# Replacements in an antibody Fv directed at a cupin domain

The target was a cupin type-2 domain-containing protein from Pseudomonadota.

Target sequence (residues named without a prefix): MNARKFPHVGALPPESHVPGVVLRQADFAGLGDGEIPFRGGLFTVEPNCTSRLDVHAVRECWMIAQGSGRLTYDGEPVRVQAGDVLYFESHRSHQVQNDGATPLVISTVWWQADAV

Starting Fv (heavy chain H: and light chain L:, each numbered sequentially): VH: EVQLLESGGGLVQPGGSLRLSCAASGFTISKSIMSWVRQAPGKGLEWVSSIIVNIDVTYYADSVKGRFTISRDNSKNTLYLQMNSLRAEDTAVYYCARPGTGDSDDEYYTIVWGQGTTVTVSS VL: QAVLTQPASLSASPGASASLTCTLRSGFSDGKDPLYWYQQKPGSPPQYLLRYYSDSSKQQGSGVPSRFSGSKDASANAGILLISGLQSEDEADYYCMIDDGARWVFGGGTKLTVL

Here is the predicted structure of the unmutated complex.
Amino acid sequence: MNARKFPHVGALPPESHVPGVVLRQADFAGLGDGEIPFRGGLFTVEPNCTSRLDVHAVRECWMIAQGSGRLTYDGEPVRVQAGDVLYFESHRSHQVQNDGATPLVISTVWWQADAV
Amino acid sequence: EVQLLESGGGLVQPGGSLRLSCAASGFTISKSIMSWVRQAPGKGLEWVSSIIVNIDVTYYADSVKGRFTISRDNSKNTLYLQMNSLRAEDTAVYYCARPGTGDSDDEYYTIVWGQGTTVTVSS
Amino acid sequence: QAVLTQPASLSASPGASASLTCTLRSGFSDGKDPLYWYQQKPGSPPQYLLRYYSDSSKQQGSGVPSRFSGSKDASANAGILLISGLQSEDEADYYCMIDDGARWVFGGGTKLTVL
């Protein structure tokens, strides 16, 4: 019997490594539909909280869905707000502080870039 | 030509201190991630410490936290490892290392290693 | 509670295959850390072999023979380095590594003996 496939993707259990910061990864592996070339999820930073400083090989894109914050990208301050799309190169550090009054909500995708 | 040259190793008693230096040439450490990795005689590689130099952020292996301090002097293009409260299990060859310079993983993870400096902690 | 666990030794015959495992500690990865493999021969620094992130995102190091390949055993939460057609020069120590935000987390290494 073939299960009907819907476009909705479930979420993995929430992850939190610092106070007020939660990642909910999309469960692409749970689809059973072969290899998906990226991963992603929803990343939330509560008011007055700061994300972990991240440095990683994967490339990452943030799409700011709600709120605003102060991003430090490779040591340089950048103001971010809802509607912004941000691209983080491999091995460049990034960390965001939510200095606003509402949750900073970010859709994120990441992938490993292979040589072309 | 990129080179890393470690110095400052030697024989020390348990509880003692040593400061390792890594003189870099052919590149500027101020824009790099710099690391210390050690290898005990007949044992595997163990990452010890890293510094993301441009933002002055440091990391330490649990086995050395509170005893070792990574630092640098950008004007001398030199990386340091201050090792305090040394123990017998700290006996190893200590390597200074950095990632490769390219964006692709085969370039970046072709790690540039120094020659190593030997630390022996013995009573 | 080592982050990456490798068997200390493995033996295999010339022409056979060796399957070297690297087990990741439960709960460590956030899904952003590819697994890197290194070969080290006596008196030499480690040499980069390959990276495995997923079956659609893996990379052979420059000049590394195609008989070296990476894969994953999801049920064991382990990366696998497969060396097929073993040759005597494959006798070496093999390390897996994760780059966790400028922290180069190595496994303990596997000594491969080719007899």
């Amino acid at each position: 019997m073939n299960a009907r496939k819907f476009p909705h993707v479930g979420a993995l259990p929430p992850e939190s490594h610092v106070p007020g910061v939660v990642l909910r990864q999309a469960d692409f592996a749970g689809l059973g539909d072969g290899e998906i070339p990226f991963r992603g999820g929803l990343f939330t930073v509560e008011p007055n909280c700061t994300s972990r400083l991240d440095v990683h090989a994967v490339r990452e894109c943030w799409m700011i869905a709600q709120g605003s914050g102060r991003l430090t990208y490779d040591g340089e301050p950048v103001r971010v707000q809802a509607g912004d799309v941000l691209y983080f190169e491999s091995h460049r550090s990034h960390q965001v502080q939510n200095d606003g009054a509402t949750p900073l909500v970010i859709s994120t995708v990441w992938w490993q870039a292979d040589a072309v | 030509e990129v080179q890393l040259l470690e110095s400052g190793g030697g024989l020390v008693q348990p509880g003692g201190s040593l400061r390792l230096s890594c003189a870099a040439s052919g590149f500027t450490i101020s824009k790099s991630i710099m690391s210390w990795v050690r290898q005990a005689p007949g044992k595997g590689l163990e990452w010890v410490s890293s510094i993301i130099v441009n933002i002055d952020v440091t990391y330490y292996a649990d086995s050395v936290k509170g005893r070792f301090t990574i630092s640098r002097d950008n004007s001398k293009n030199t990386l340091y490892l201050q090792m305090n409260s040394l123990r017998a299990e700290d006996t190893a060859v200590y390597y200074c290392a950095r990632p490769g310079t390219g964006d692709s993983d085969d370039e970046y993870y072709t790690i540039v290693w120094g020659q190593g400096t030997t630390v022996t902690v013995s009573s | 509670q080592a982050v990456l666990t490798q068997p200390a030794s493995l033996s295999a015959s010339p022409g056979a295959s060796a399957s070297l495992t690297c087990t990741l500690r439960s709960g460590f990865s956030d899904g952003k850390d590819p697994l890197y493999w290194y070969q080290q021969k006596p008196g030499s620094p480690p040499q980069y072999l390959l990276r495995y992130y997923s079956d659609s995102s893996k990379q052979q190091g420059s000049g590394v023979p195609s008989r070296f390949s990476g894969s994953k055993d999801a049920s064991a939460n382990a990366g696998i380095l497969l060396i097929s057609g073993l040759q005597s020069e494959d006798e070496a120590d093999y390390y897996c590594m994760i780059d966790d935000g400028a922290r180069w987390v190595f496994g303990g290494g596997t000594k491969l003996t080719v007899l």

All structures and effects on binding were computational predictions, and none was measured.

## 1. L:G101S

L:Gly101, in CDR-L3, shared a main-chain hydrogen bond with the target's Val55. The prediction for its replacement by serine was greatly enhanced binding, and this candidate became the best design so far.

The serine also hydrogen-bonded to the Val55 backbone, while H:Ser104 came to rest against Ala115. Being less flexible than glycine, serine may have steadied the loop while preserving its polar link to the target.

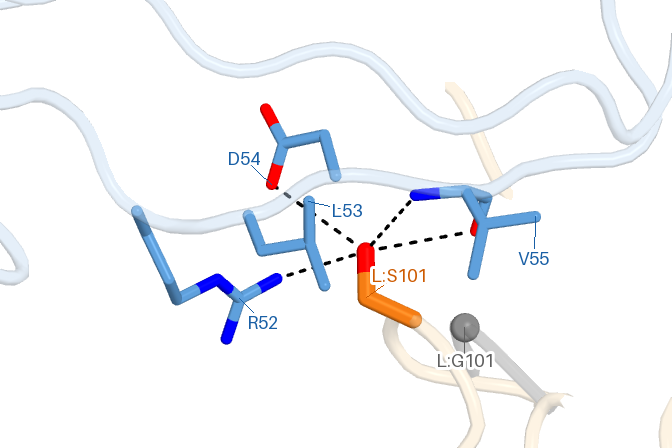
L:G101S is shown with the old residue in gray, the new side chain in orange, and target residues Arg52 to Val55 in blue. In every panel, a dashed line is a polar contact in that particular model; only those that persist from model to model count as bonds in the text.

## 2. L:D55S

L:Asp55, in CDR-L2, bonded to Glu35 through its backbone, leaving two negative charges close together. The candidate bearing L:D55S was predicted to bind about as well as the best design so far and was not kept.

Serine removed the like-charge pairing and still hydrogen-bonded to Glu35. Elsewhere, H:Ile33 met His91 and H:Ser104 left Ala115. The repulsion had perhaps cost little to begin with.

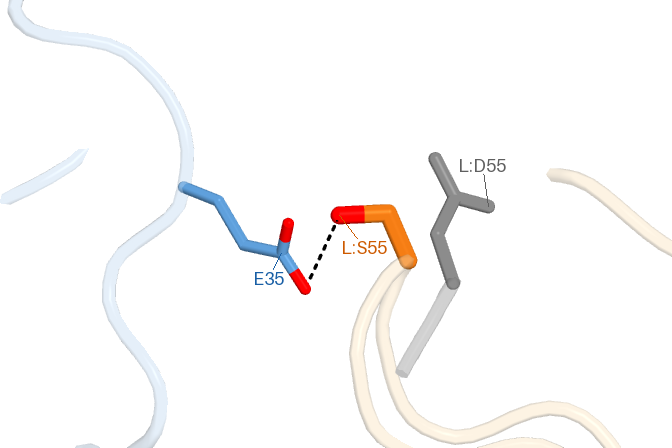
L:D55S is shown beside the target's Glu35.

## 3. H:I55S

H:Ile55, in CDR-H2, lay against Leu53. With serine there, the computed result was a probable loss of affinity, so isoleucine stayed.

The serine made no lasting contact with the target. H:Ile52 and H:Tyr59 engaged Leu53 instead, and H:Ser104 lost Ala115. A small polar group was apparently a poor substitute for isoleucine's nonpolar bulk.

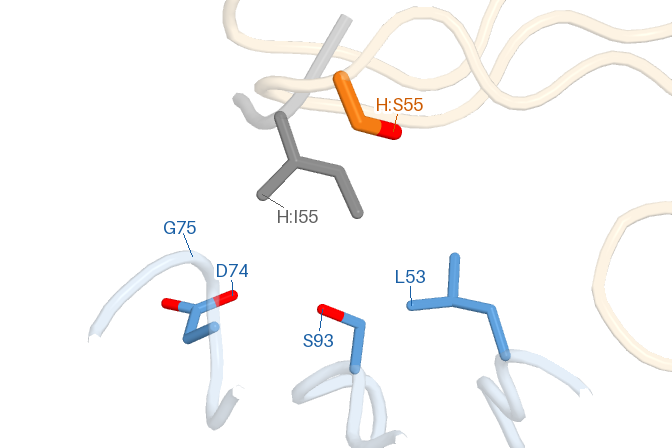
H:I55S is shown with the target's Leu53, Asp74, Gly75 and Ser93.

## 4. H:I52H + L:Y53L + L:D55M

H:Ile52 only grazed Leu53 and Val55, and L:Asp55 made its backbone bond to Glu35. L:Tyr53, in CDR-L2, packed against Arg39, Val58 and Gln112 and hydrogen-bonded to Trp110. With all three replaced, the Fv was expected to bind far less tightly, and the candidate was dropped.

The complex could not be modelled reliably, so there were no new contacts to interpret. Leucine lacks tyrosine's ring and hydroxyl, which made L:Y53L a plausible cause, although it was not tested alone.

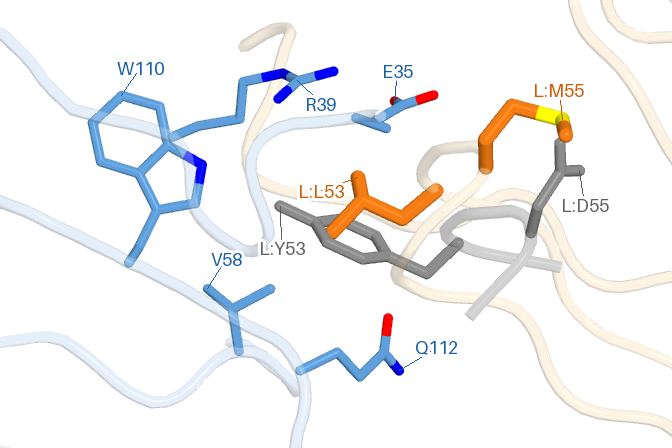
L:Y53L + L:D55M are shown with the target's Glu35, Arg39, Val58, Trp110 and Gln112.

## 5. L:K32W + L:D55S + L:S56H

L:Lys32, in CDR-L1, lay along Val58 and Trp110 and formed a salt bridge with Glu60. L:Asp55 and L:Ser56 both hydrogen-bonded to Glu35. The prediction for the three replacements was reduced binding, and none was kept.

The tryptophan merely brushed Arg39, L:Ser55 had no stable partner, and the histidine rested on Glu35 and Pro37. Because L:D55S alone had been neutral, the lost lysine contacts or L:Ser56 hydrogen bonds were likelier causes. Tryptophan, for all its size, cannot pair with a carboxylate as lysine does.

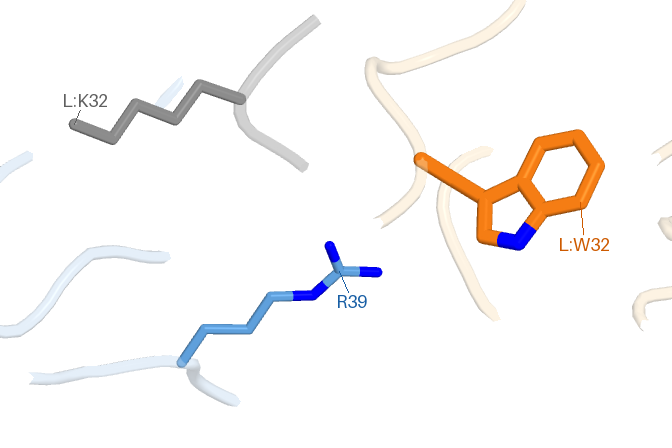
L:K32W is shown near the target's Arg39, with the previous binder superimposed on the new pose.

## 6. L:A102P

L:Ala102, in CDR-L3, made only marginal contact with Val55. The candidate bearing proline there was predicted to bind far worse than the best design so far and was discarded.

No trustworthy binding pose emerged. Proline restricts the backbone and removes an amide hydrogen, so it may have distorted the loop that presented neighboring L:Ser101 to Val55.

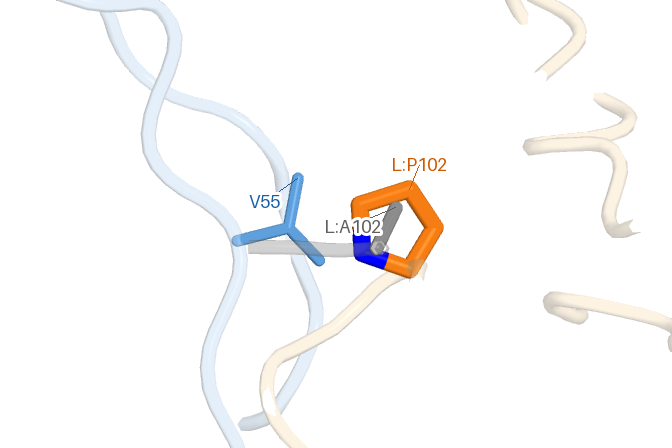
L:A102P is shown beside the target's Val55.

## 7. H:T101I + L:S57D + L:S101N

H:Thr101, in CDR-H3, had no regular target contact. L:Ser57, in CDR-L2, hydrogen-bonded to Asp114 and the Gln112 backbone, and L:Ser101 to the Val55 backbone. The calculation pointed to a probable loss of affinity, and the combination was set aside.

The isoleucine grazed His91, the aspartate lay against Gln112, and the asparagine bonded to the backbones of Leu53 and Val55. The pose shifted: H:Ile33 reached His91, but L:Lys32 and L:Tyr53 lost Val58, and the tyrosine also lost Gln112. Placing an acid where serine had bonded to Asp114 may have contributed, though the three effects could not be separated.

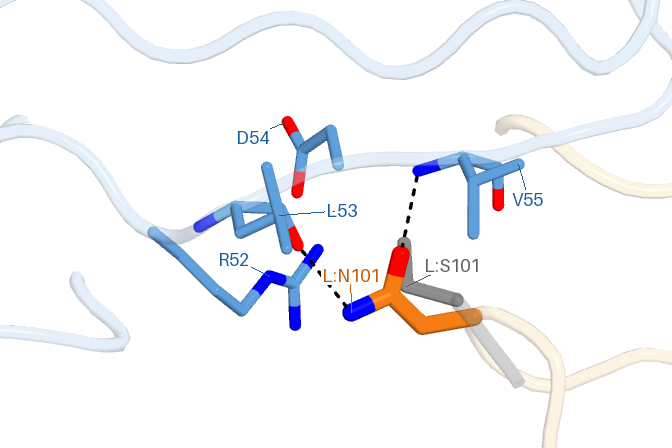
L:S101N is shown with the target's Arg52, Leu53, Asp54 and Val55.

## 8. L:G31D

L:Gly31, in CDR-L1, hydrogen-bonded through its backbone to Arg39 and Trp110. With L:G31D, the Fv was expected to bind about as tightly as before, and glycine was retained.

The aspartate kept the Trp110 bond and formed a salt bridge with Arg39, which also gained a bond to the L:Tyr53 backbone. The cost of stripping water from the charges may have offset these additions.

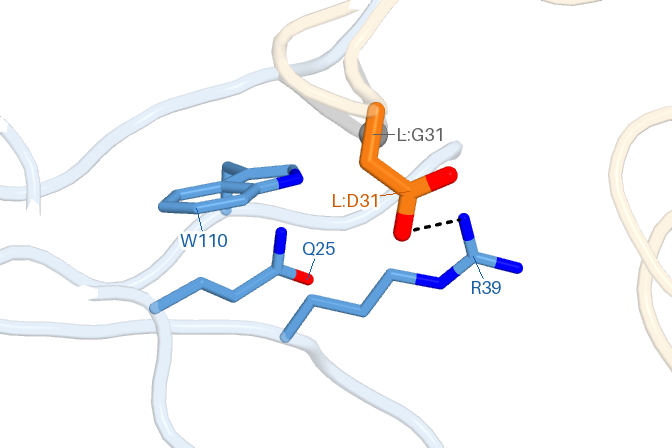
L:G31D is shown with the target's Gln25, Arg39 and Trp110.

## 9. H:P99K + L:S54L + L:S101N

H:Pro99, in CDR-H3, made no persistent contact. L:Ser54, in CDR-L2, hydrogen-bonded to Glu35, and L:Ser101 to the Val55 backbone. The prediction was enhanced binding, and all three replacements entered the best design so far.

The lysine packed against His91, the leucine covered Pro37 and Arg39, and the asparagine preserved the Val55 bond. H:Ile33 met His91 and L:Asp30 paired with Arg52, while contacts from H:Ile55 to Leu53, H:Ser104 to Ala115 and L:Gly31 to Arg39 lapsed. Leucine plausibly suited the proline ring and arginine's aliphatic stem, but no single replacement could be credited.

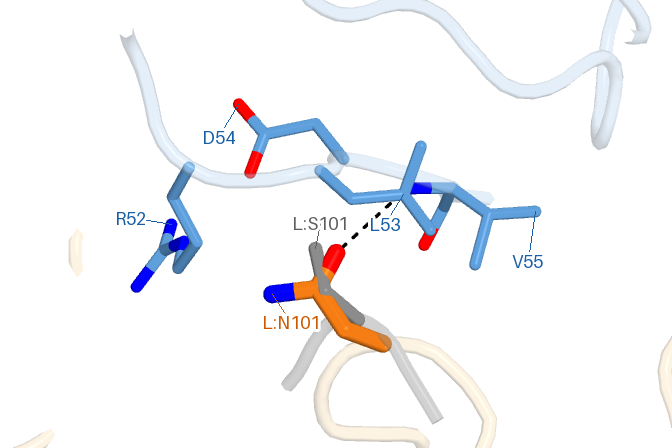
L:S101N is shown beside the target segment from Arg52 to Val55.

## 10. H:N54Q + H:T101L + L:L54E

H:Asn54, in CDR-H2, hydrogen-bonded to Asp74, H:Thr101 now skimmed Ser90 and His91, and L:Leu54 covered Pro37 and Arg39. The candidate bearing these replacements was predicted to bind worse than the best design so far and was not adopted.

The longer glutamine lost the Asp74 bond, and the glutamate scarcely reached Pro37 and Arg39. H:Leu101 took over from H:Ile33 on His91, while H:Asp103 approached the similarly charged Glu89. The lost bond, thinner packing and repulsion could each have contributed.

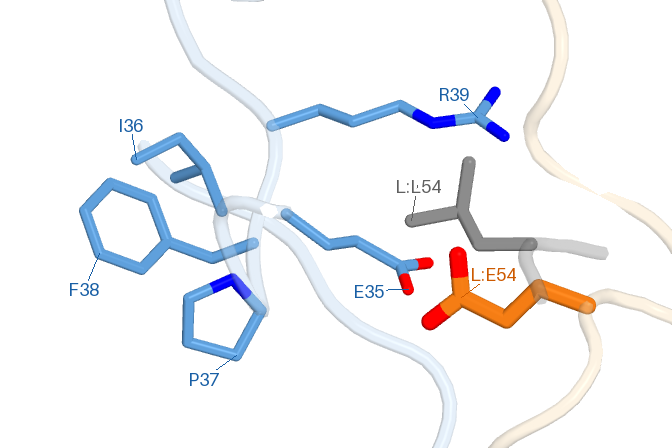
L:L54E is shown with the target segment from Glu35 to Arg39.

## 11. H:I33V + H:I55L + L:D30P

H:Ile33, in CDR-H1, rested on His91, and H:Ile55 on Asp74. L:Asp30, in CDR-L1, made a backbone hydrogen bond to Gln25 and a salt bridge with Arg52. Modelling suggested a probable drop in affinity, so the three replacements were dropped.

The valine only brushed Val55, the leucine sat loosely by Asp74, Gly75 and Ser93, and the proline held no contact. L:Gly31 lost Trp110 and L:Pro34 lost Ala57, although L:Asp33 engaged His56 and Ala57 and H:Tyr109 met Gln112. This reorganization of CDR-L1 contacts was one possible cause, and looser heavy-chain packing another.

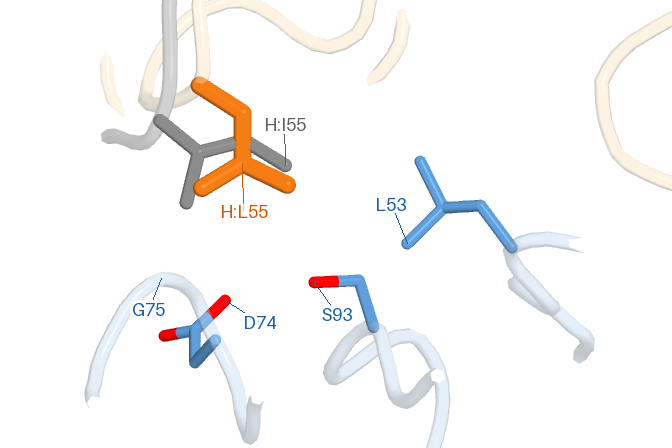
H:I55L is shown with the target's Leu53, Asp74, Gly75 and Ser93.

## 12. H:D106E + L:D30T

H:Asp106, in CDR-H3, had no stable target partner, whereas L:Asp30 held Gln25 and Arg52. With both replaced, the Fv was expected to bind less tightly, and both aspartates stayed.

Neither new residue made a lasting contact. L:Gly31 again lost Trp110 and L:Pro34 lost Ala57, while L:Asp33 engaged His56 and Ala57 and L:Lys32 gained a main-chain bond to Val58. Similar changes with proline and threonine suggested that L:Asp30 helped position the loop, though neither was tested alone.

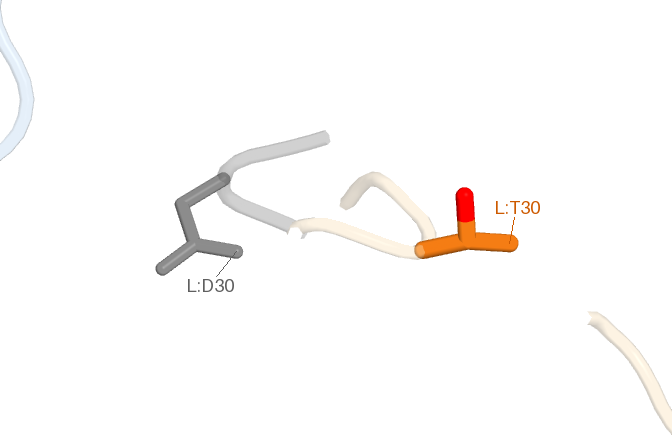
L:D30T is shown with the previous binder superimposed on the new pose and no target residue near enough to draw.

## 13. H:K99N + H:Y109V

Within CDR-H3, H:Lys99 lay against His91, while H:Tyr109 by then had no consistent contact. The prediction for this pair was enhanced binding, making it the best design so far.

Both smaller residues touched His91 only lightly, which did not explain the gain. Elsewhere, the framework residue L:Arg51 formed a salt bridge with Asp114, and L:Leu54 extended its packing to Glu35. Less bulk in CDR-H3 may have let the light chain settle more favorably.

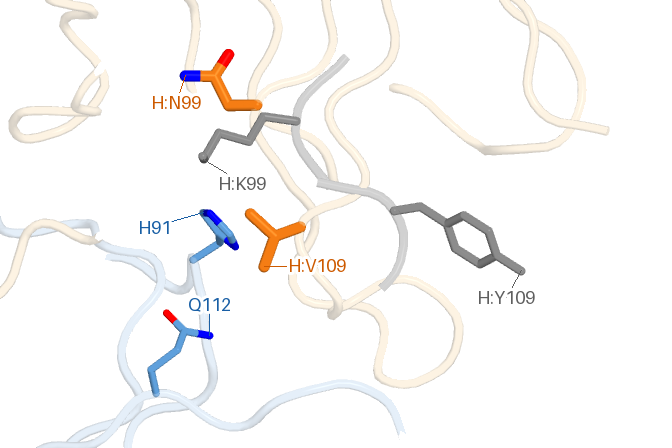
H:K99N + H:Y109V are shown with the target's His91 and Gln112.

## 14. H:I55R

H:Ile55 now made only glancing contact with Leu53, Asp74, Gly75 and Ser93. The candidate bearing H:I55R was predicted to bind far worse than the best design so far and was rejected.

Arginine formed a salt bridge with Asp74 and bonded to the His91 backbone, but it also pressed against positively charged Arg92. Although the light chain gained contacts, H:Ile52 lost Val55, H:Asn54 lost Asp74 and H:Val57 lost Leu53. Repulsion and disruption of CDR-H2 probably outweighed the new bonds.

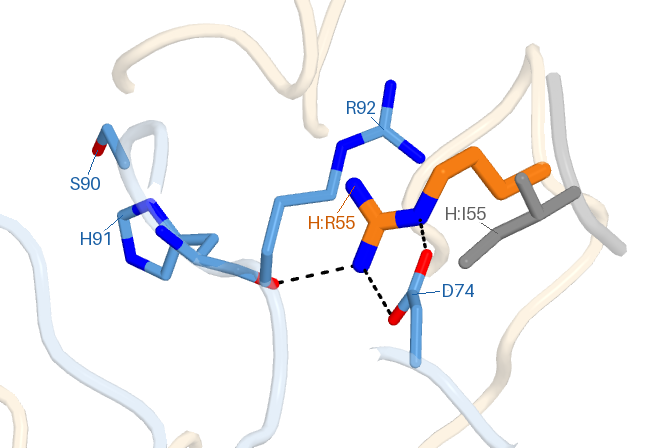
H:I55R is shown with the target's Asp74, Ser90, His91 and Arg92, with the previous binder superimposed on the new pose.

## 15. L:S57D

L:Ser57 lay against Gln112 and hydrogen-bonded to its backbone. The computed reading of L:S57D was a probable loss of affinity, so serine remained.

Aspartate preserved both interactions but brought its charge close to Asp114. The L:Lys58 backbone bond to Asp114 and the H:Glu107 salt bridge with Arg59 disappeared, while H:Tyr108 met Ser90. Charge repulsion was the likely reason, consistent with candidate 7.

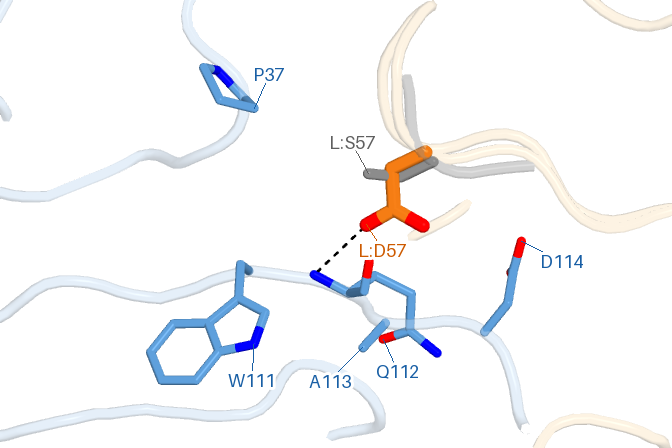
L:S57D is shown with the target's Pro37 and Trp111 to Asp114.

## 16. H:V109D

H:Val109 was just within reach of His91. With H:V109D, the Fv was expected to bind about as tightly as before, and valine was kept.

Aspartate packed against His91 and hydrogen-bonded to it, but L:Lys58 lost its bond to Asp114. The gain and loss may have cancelled.

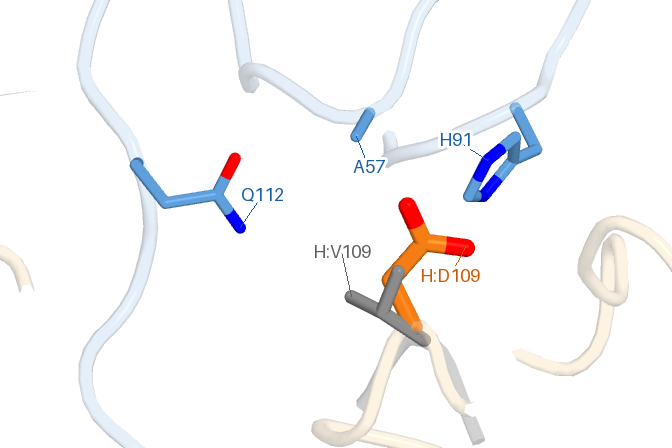
H:V109D is shown with the target's Ala57, His91 and Gln112.

## The resulting design and what the predictions favored

Candidate 13 was the best overall and was predicted to bind far better than the starting Fv, from which it differed by H:P99N + H:Y109V + L:S54L + L:G101N.

Final sequence: VH: EVQLLESGGGLVQPGGSLRLSCAASGFTISKSIMSWVRQAPGKGLEWVSSIIVNIDVTYYADSVKGRFTISRDNSKNTLYLQMNSLRAEDTAVYYCARNGTGDSDDEYVTIVWGQGTTVTVSS VL: QAVLTQPASLSASPGASASLTCTLRSGFSDGKDPLYWYQQKPGSPPQYLLRYYLDSSKQQGSGVPSRFSGSKDASANAGILLISGLQSEDEADYYCMIDDNARWVFGGGTKLTVL

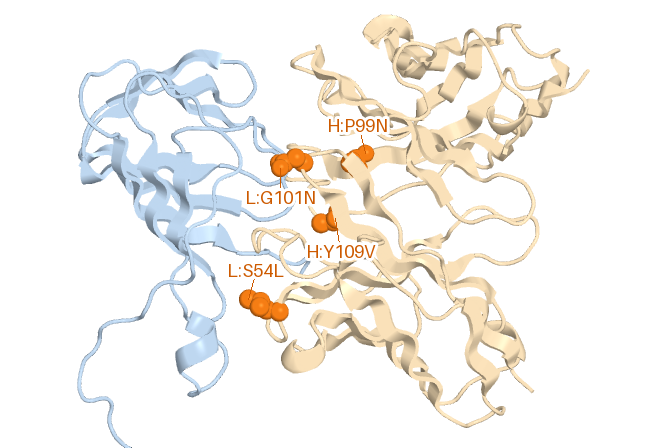
The whole final complex is shown with the target in pale blue, the binder in pale orange, and side chains that differ from the start as orange spheres.

The light chain carried much of the modelled interface. In CDR-L1, the predictions favored complementary charges, with L:Asp30 facing Arg52 and L:Lys32 facing Glu60. The lysine and aromatic L:Tyr53 engaged Val58 and Trp110, nonpolar L:Leu54 covered Pro37 and Arg39, and L:Arg51 paired with Asp114. These preferences rested on contacts and combined replacements. Single replacements supported neutral L:Ser57 over aspartate near Asp114, and serine over glycine at L:101, where asparagine also bonded to the Val55 backbone.

On the heavy chain, the predictions favored nonpolar H:Ile52, H:Ile55 and H:Val57 around Leu53 and Val55, with the H:Asn54 amide facing Asp74 and H:Ile33 on His91. Compact side chains at H:99 and H:109 were favored as a pair, and H:109 tolerated either valine or aspartate.

The predictions argued against proline at L:102, an acid at L:57, and serine or arginine at H:55. An added salt bridge or hydrogen bond did not ensure higher predicted affinity, especially when it came at the expense of existing contacts.